Researcher: The target is a Roadblock/LAMTOR2 domain-containing protein from Demequina, possibly just one domain of it: MIARDRCAAFARELHEHPGVHRVIFAGADGLAHYDDARLEDRERGAAAAATLAGVAGLVAQSLGLDETEGSVIYGTSRQVITRAVSDDLLLVVLADAGEPGNGVYREVRRVSRAIADEGLTF

The starting binder is a nanobody: QVQLQESGGGLEQPGGSLRLSCATSGVISGANLLGWYRQAPGKQRELVATFLGSGIPVYADFVEGRFTISRDNAKNTVYLQMNGLRPEDTAVYYCHALLLVKIRGPPNQYWGQGTQVTVSS

A model of the two together, with the target as the first chain:
């Protein structure tokens, strides 16, 4: 699992995109490895996101998809974007709703690949 | 390797109370979901209450504050306190756990055998 200071650096990079509100790095067990919310709020986001990943895995298995790389929840004004960054770590981004093909999706994917390219599996 | 065993079901009057217990035989502390579903005859299985991760409870709308989920991690046990029982609460109640071991891997799902709750006037 990557160091928390590396998570913080990637989170700062994501926050350069207008509309990013919260960045979480969550373990499969639902514990936050990094979360830029206030301490009392942290476990709820990571727990919910890891559960979403688990349920998405069931859906993927039922529909014949390969391994699940991530999920998106579309709200009316905001969205939650998740991407697996390793077998042990999920990147979760709360952002404003964006237009297709531009913006925050691209940045989340780019950051996810940067983490994977650093070979950060602990 | 994880097994779930429910107990505490039975017959009750409307307005009565029951406490369901689910003992786990393995370590389930990292479960992404741990809680209770129910299935009435002729109906689909539906969520009653579950923990998300280590301690965030979620309840189905029909619970309306009548049921409380709790857990004792030292005993590897999850409970459902059921108050204000109604005839429509009659169902088999199942303990359920979802455990994701690897983010990219399939989750493990565990179900108990169920315990019958019957509420009759």
């Amino acid at each position: 699992m990557i160091a928390r200071d590396r998570c913080a650096a990637f989170a700062r990079e994501l926050h350069e995109h207008p509309g990013v509100h919260r960045v979480i790095f969550a373990g499969a067990d639902g514990l936050a490895h990094y979360d830029d919310a206030r301490l009392e709020d942290r476990e709820r986001g990571a727990a919910a996101a890891a559960t979403l990943a688990g349920v998405a895995g069931l859906v993927a298995q039922s529909l014949g998809l390969d391994e699940t790389e991530g999920s998106v929840i579309y709200g009316t004004s905001r969205q939650v974007i998740t991407r697996a960054v390793s077998d042990d770590l999920l990147l979760v981004v709360l952002a404003d709703a964006g237009e297709p093909g531009n913006g925050v999706y691209r940045e989340v994917r780019r950051v996810s690949r940067a983490i994977a390219d650093e070979g950060l599996t602990f | 390797q994880v097994q779930l065993q429910e107990s505490g079901g039975g017959l009750e009057q409307p307005g009565g109370s029951l406490r369901l217990s689910c003992a786990t035989s393995g370590v389930i502390s990292g479960a992404n979901l741990l809680g209770w579903y129910r299935q009435a005859p002729g109906k689909q299985r539906e969520l009653v209450a579950t923990f998300l991760g280590s301690g965030i409870p979620v309840y189905a709308d029909f619970v309306e504050g009548r049921f409380t989920i709790s857990r004792d991690n030292a005993k590897n046990t999850v409970y459902l306190q059921m108050n204000g029982l109604r005839p429509e609460d009659t169902a088999v109640y199942y303990c359920h756990a979802l455990l994701l071991v690897k983010i990219r891997g399939p989750p493990n799902q565990y179900w108990g055998q169920g315990t019958q709750v019957t509420v009759s006037s």

Where does it sit?

Modeller: Across a helical face of the target, including Thr51, Gly54 and Leu58, with its CDR3 loop reaching the strand and loop around target Ala84 to Leu90. Numbering is sequential along each chain, not an antibody scheme. All structures and binding effects here are predicted by computer, not measured in a laboratory.

Researcher: The first step is Ser54 to Trp in CDR2. What happens when this serine, which only grazes target Glu43, grows?

Modeller: Predicted affinity increases, making this the best design so far. Trp54 lies against target Arg44, Ala47, Ala48 and Thr51, probably covering helix surface that serine cannot reach. Binder Gly53 gains a backbone hydrogen bond to Thr51, while binder Asn32 loses its hydrogen bonds and Leu33 its Thr51 contact.

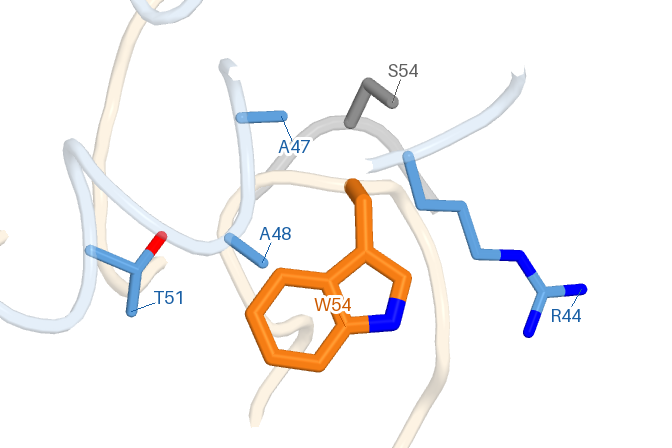
Ser54 to Trp by target Arg44, Ala47, Ala48 and Thr51, with the old binder laid onto the new pose (old side chain gray, new orange, target blue). Throughout, dashed lines are the polar contacts of just the one model drawn; the text counts only contacts that most of the models share.

Researcher: What about Gly53 to Leu with Leu98 to Phe? The glycine has that backbone bond, and Leu98 in CDR3 rests on target Gly54, Val55 and Leu58.

Modeller: Predicted affinity decreases sharply, so neither is kept. The variant cannot be placed reliably. Either larger side chain might crowd the helix.

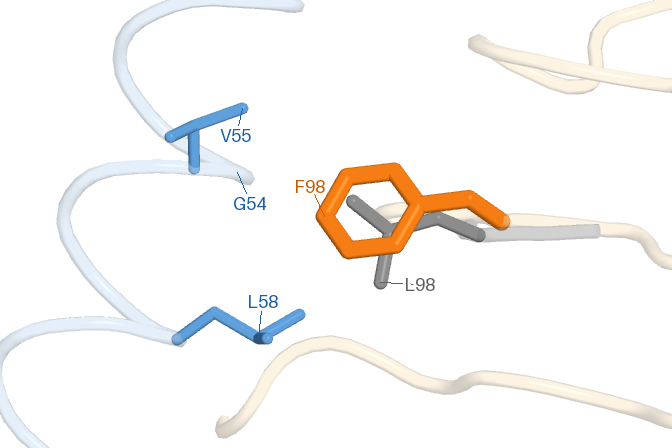
Leu98 to Phe, with target Gly54, Val55 and Leu58.

Researcher: And Leu100 to Lys with Ile103 to Leu, both in CDR3? Leu100 covers target Ala28, Ala53 and Gly54. Ile103 nestles among target Ala28, Ala84, Asp87, Asp88, Leu89 and Leu90, and bonds backbone to backbone with Asp87.

Modeller: The pair decreases predicted affinity and is dropped. Lys100 loses Ala28, and Leu103 loses Ala84. Binder Arg104 also stops resting on Ala84, though it gains a hydrogen bond to the target's Val85 backbone. A charge on a nonpolar patch or a poorer fit at 103 could be responsible.

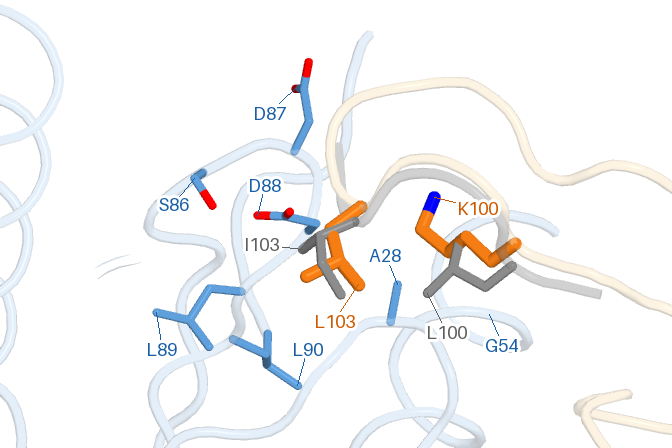
Ile103 to Leu and Leu100 to Lys, with target Ala28, Gly54 and Ser86 through Leu90.

Researcher: Take Leu98 to Met with Leu100 to Gln. Both leucines lie over the helix around target Gly54.

Modeller: There is a large decrease in predicted affinity, and both leucines stay. No trustworthy pose emerges. Polar glutamine may suit the alanine-rich patch poorly, but this step cannot separate the substitutions.

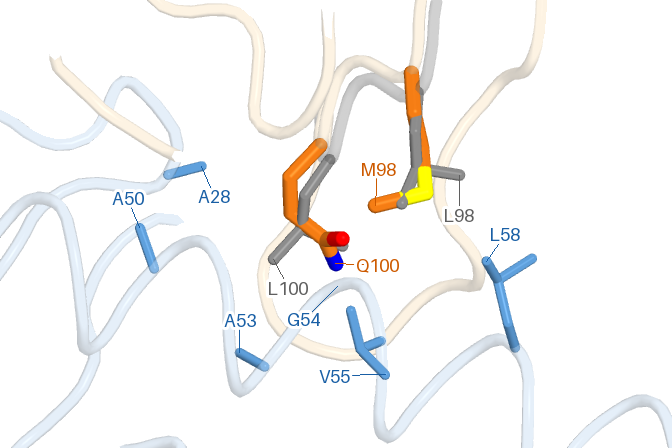
Leu98 to Met and Leu100 to Gln, with target Ala28, Ala53, Gly54, Val55 and Leu58.

Researcher: How about Trp54 to Glu with Ile103 to Val? One covers the helix from target Arg44 to Thr51, and the other fills the pocket by Leu89 and Leu90.

Modeller: Predicted affinity decreases, and the pair is set aside. The pose is uncertain, but both substitutions remove nonpolar surface, which plausibly weakens the packing.

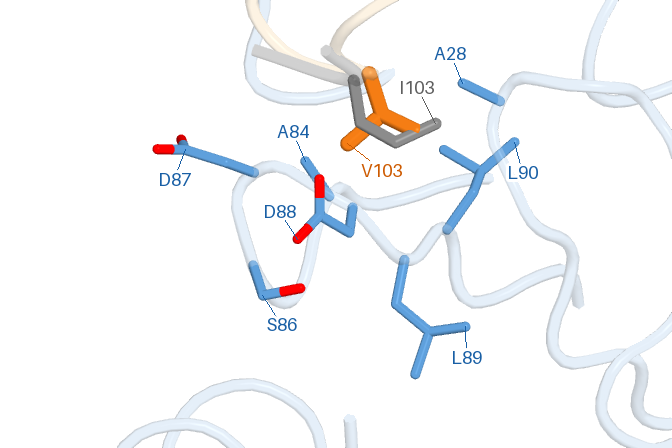
Ile103 to Val, with target Ala28, Ala84 and Ser86 through Leu90.

Researcher: And Trp54 to Asp alone, replacing the ring beside target Arg44?

Modeller: That decreases predicted affinity, so Trp54 remains. No dependable pose results. An acid might seem a natural partner for arginine, but broad coverage of the helix apparently matters more.

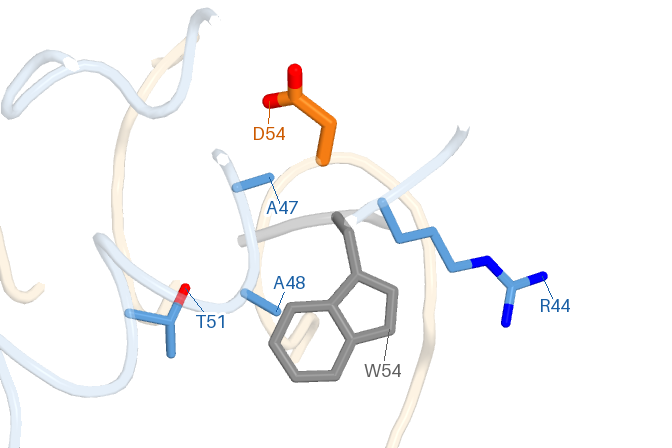
Trp54 to Asp, laid onto the earlier design's pose, with target Arg44, Ala47, Ala48 and Thr51.

Researcher: What of Leu98 to Trp with Gln109 to Met? Both CDR3 residues touch target Leu58.

Modeller: Predicted affinity decreases steeply, and neither goes forward. The placement is unreliable. Both variants with an aromatic ring at 98 fare badly, hinting at limited room, though each carries another substitution.

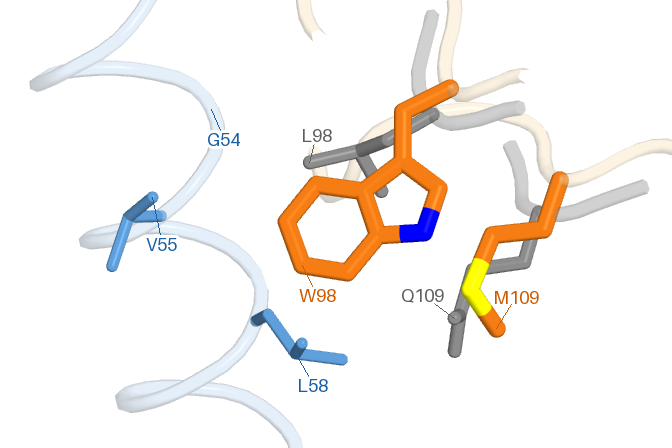
Leu98 to Trp and Gln109 to Met, with target Gly54, Val55 and Leu58.

Researcher: Consider the binder's Gly30 to Tyr in CDR1, with Gly53 to Val. The former brushes target Asp29, and the latter bonds through its backbone to Thr51.

Modeller: The result is a decrease in predicted affinity, so both glycines stay. Without a credible pose, I can only suggest that position 53 needs glycine's small size or flexibility, which would also fit the leucine variant.

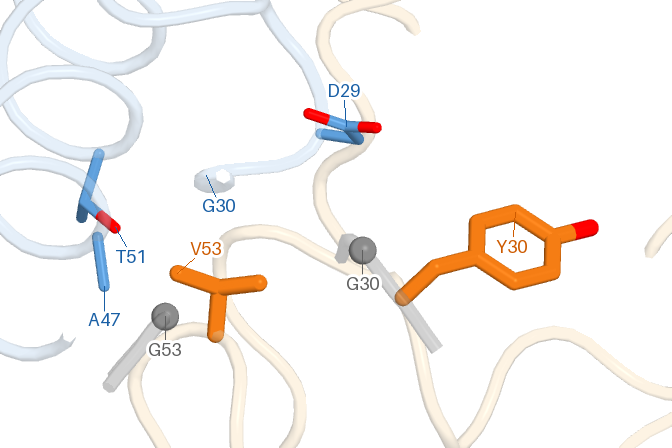
Gly53 to Val and Gly30 to Tyr, with target Asp29, Gly30, Ala47 and Thr51.

Researcher: What if the leucines over target Gly54 shrink, Leu98 to Val and Leu100 to Ala?

Modeller: Predicted affinity decreases, and the best design so far stands. The pose is unresolved. Shorter side chains may fail to reach a helix whose glycine and alanine project so little.

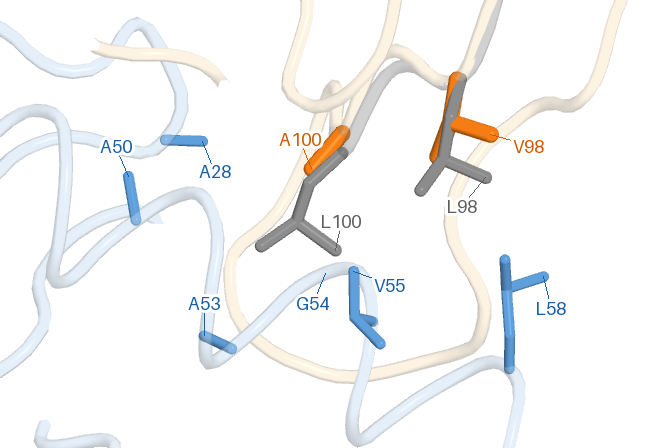
Leu98 to Val and Leu100 to Ala, with target Ala28, Ala53, Gly54, Val55 and Leu58.

Researcher: And Asn32 to Gly in CDR1, where the asparagine leans on target Thr51?

Modeller: This decreases predicted affinity and is discarded. The complex is not modelled with confidence, but losing the side chain probably removes that contact and may loosen the loop.

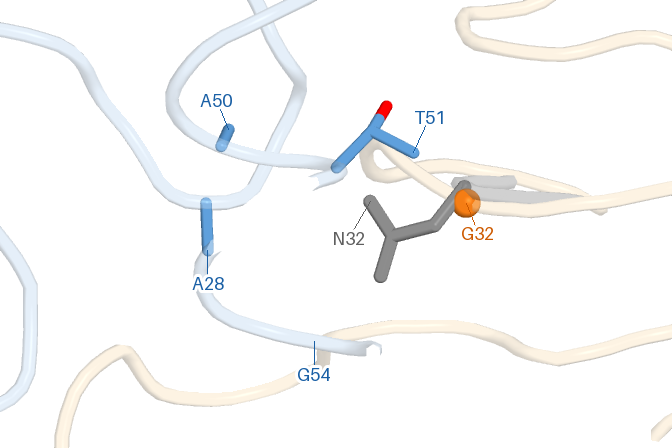
Asn32 to Gly, with target Ala28, Ala50, Thr51 and Gly54.

Researcher: Now Arg104 to Val with Pro107 to Leu, in CDR3. Arg104 touches target Glu67, Ala84 and Ser86 and hydrogen-bonds to the Ala84 backbone. Pro107 sits on target Gly54, Gly57 and Leu58.

Modeller: Predicted affinity decreases greatly, so both are rejected. No clear pose is found. Valine lacks arginine's charge and side-chain hydrogen bonding, and losing proline could unsettle the loop.

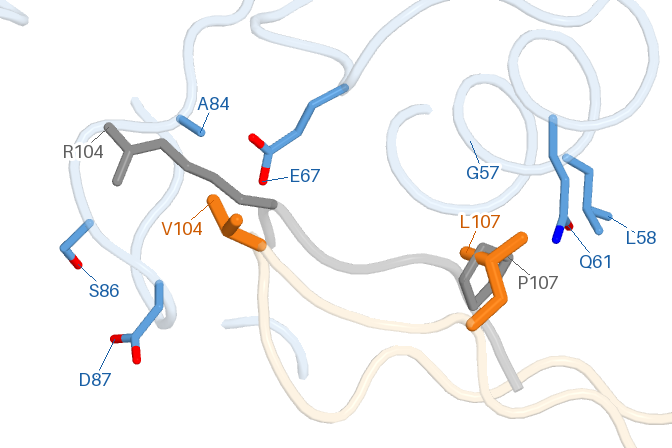
Arg104 to Val and Pro107 to Leu, with target Gly57, Leu58, Glu67, Ala84 and Ser86.

Researcher: How does Asn32 to Asp fare with Val101 to Pro? Asn32 meets target Thr51, while Val101 in CDR3 just skims target Ala28 and Asp87.

Modeller: A large decrease in predicted affinity rules the pair out. The binder's position is uncertain. An acid near target Asp29 could be repelled, or proline could distort CDR3.

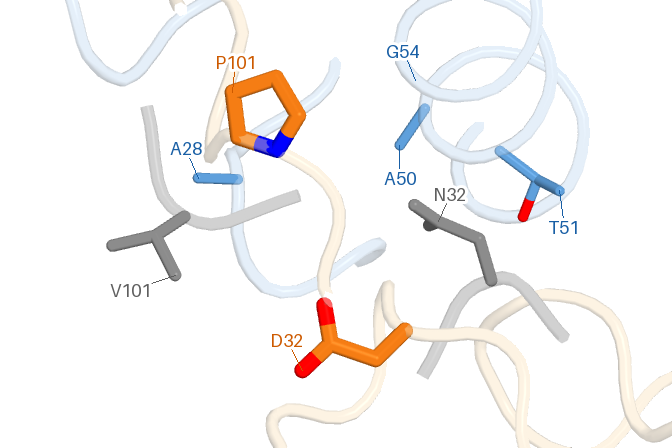
Asn32 to Asp and Val101 to Pro, with target Ala28, Ala50, Thr51 and Gly54.

Researcher: And Asn32 to Arg with Leu99 to Ile? Asn32 still rests on target Thr51, and Leu99 in CDR3 has no consistent contact with the target.

Modeller: Predicted affinity increases, and both join the best design so far. Arg32 lies along target Ala50 and Thr51, hydrogen-bonding to Thr51 and the backbones of Asp29 and Ala47. Its reach and hydrogen-bond donors offer a likely explanation. Ile99 makes no lasting contact, though an indirect contribution is possible.

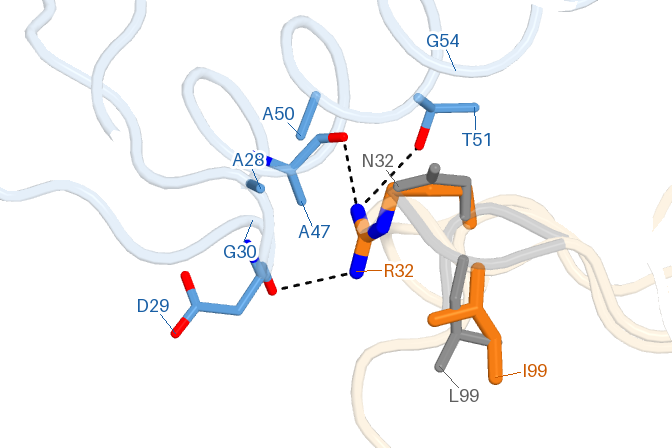
Asn32 to Arg and Leu99 to Ile, with target Asp29, Ala47, Ala50 and Thr51.

Researcher: What about Leu98 to Met with Lys102 to Arg? Leu98 now touches target Gly54 and Leu58, and Lys102 in CDR3 lies against target Asp87.

Modeller: Together they increase predicted affinity and are carried forward. Met98 keeps the same partners. Arg102 forms salt bridges with target Glu67 and Asp87, and binder Arg104 gains a backbone-to-backbone bond with target Thr68. Better charge pairing may explain the gain. Methionine appears tolerated, which casts suspicion on Gln100 in the earlier pairing, although the surrounding design has changed.

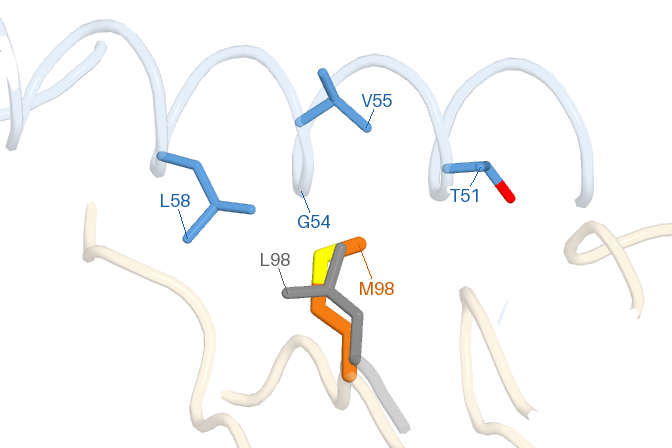
Leu98 to Met, with target Thr51, Gly54, Val55 and Leu58.

Researcher: Take the binder's Gly30 to Arg with Gly105 to Lys. Gly30 lightly touches target Asp29, and Gly105 in CDR3 has no regular partner.

Modeller: Predicted affinity increases, giving a new best design so far. Lys105 forms a salt bridge with target Glu67, while binder Arg102 loses its own to that residue. Arg30 makes no persistent contact. Since one bridge replaces another, the contacts do not fully explain the gain, but extra positive charge may suit these acidic loops.

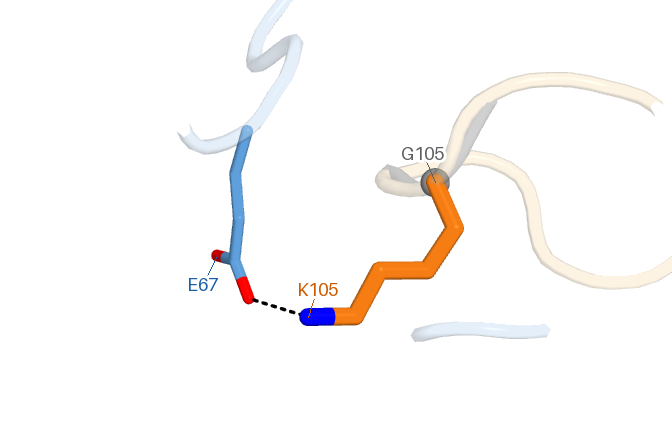
Gly105 to Lys, with target Glu67.

Researcher: And Ile103 to Trp with Arg104 to Asn? Ile103 still fills its pocket. Arg104 now has salt bridges to target Glu69 and Asp87, besides its bonds to the Thr68 and Ala84 backbones.

Modeller: Predicted affinity decreases sharply, and neither is retained. There is no convincing pose. Tryptophan may overfill the pocket, and asparagine cannot make salt bridges.

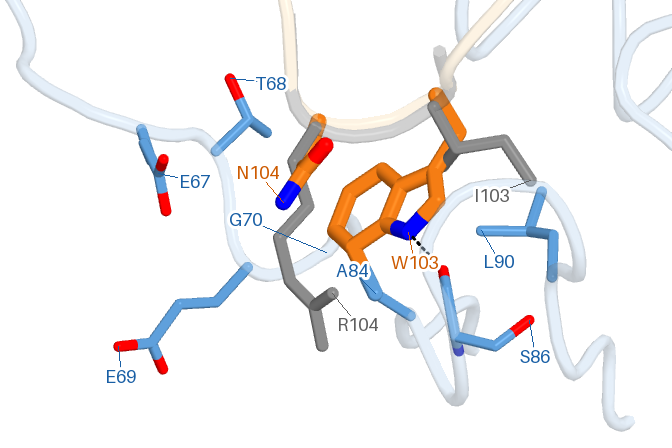
Ile103 to Trp and Arg104 to Asn, with target Glu67, Thr68, Glu69, Ala84 and Leu90.

Researcher: What of Val101 to Phe with Arg104 to Leu? The valine grazes target Ala28 and Asp87, and the arginine has that same polar network.

Modeller: The decrease in predicted affinity is large, so both are left out. Phe101 only brushes Ala28. Leu104 touches target Ala84, Ser86 and Asp87, but the salt bridges and hydrogen bonds are gone. That loss is the likely cause, consistent with the valine and asparagine variants, though none changes 104 alone.

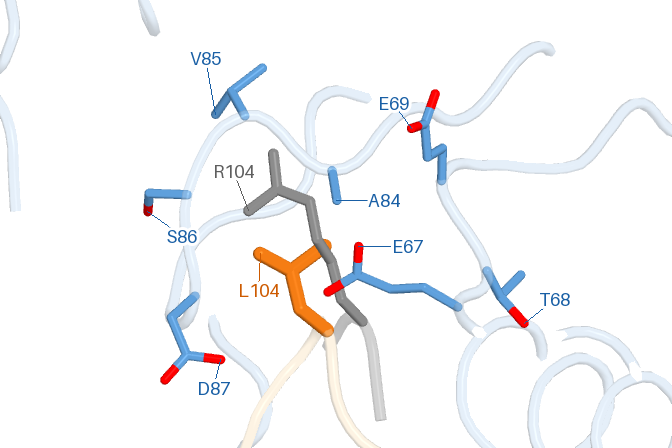
Arg104 to Leu, with target Glu67, Thr68, Glu69, Ala84, Ser86 and Asp87.

Researcher: Which design is best overall?

Modeller: The one with Arg30, Arg32, Trp54, Met98, Ile99, Arg102 and Lys105. It has a confidently modelled interface and far higher predicted affinity than the start: QVQLQESGGGLEQPGGSLRLSCATSGVISRARLLGWYRQAPGKQRELVATFLGWGIPVYADFVEGRFTISRDNAKNTVYLQMNGLRPEDTAVYYCHAMILVRIRKPPNQYWGQGTQVTVSS

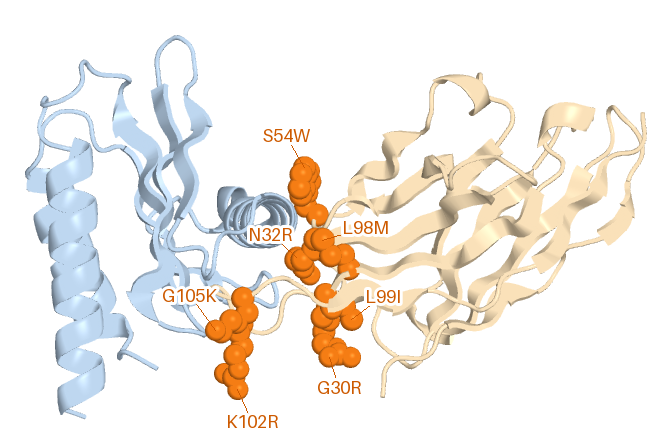
The final complex, with the target pale blue, the binder pale orange and side chains that differ from the start as orange spheres.

Researcher: So what does this target want from a binder?

Modeller: The predictions favor nonpolar coverage of its helix and positive charge by its acidic loops. On the helix, that means a broad ring at binder position 54, methionine or leucine at 98, leucine at 100 and proline at 107, with binder Pro106 and Gln109 touching target Gln61 and Leu58 respectively. Arg32 supplies a long side chain that reaches the target's Asp29 backbone.

In CDR3, they favor Ile103 in the pocket by target Leu89 and Leu90, Arg104 bridging target Glu69 and Asp87, and Lys105 beside target Glu67.

They disfavor aspartate at 54 and glycine at 32. With less certainty, because these substitutions come in pairs, they also argue against glutamate at 54, aspartate at 32, bulk at 53, aromatic rings at 98, polar or small residues at 100, and replacing Ile103 or Arg104.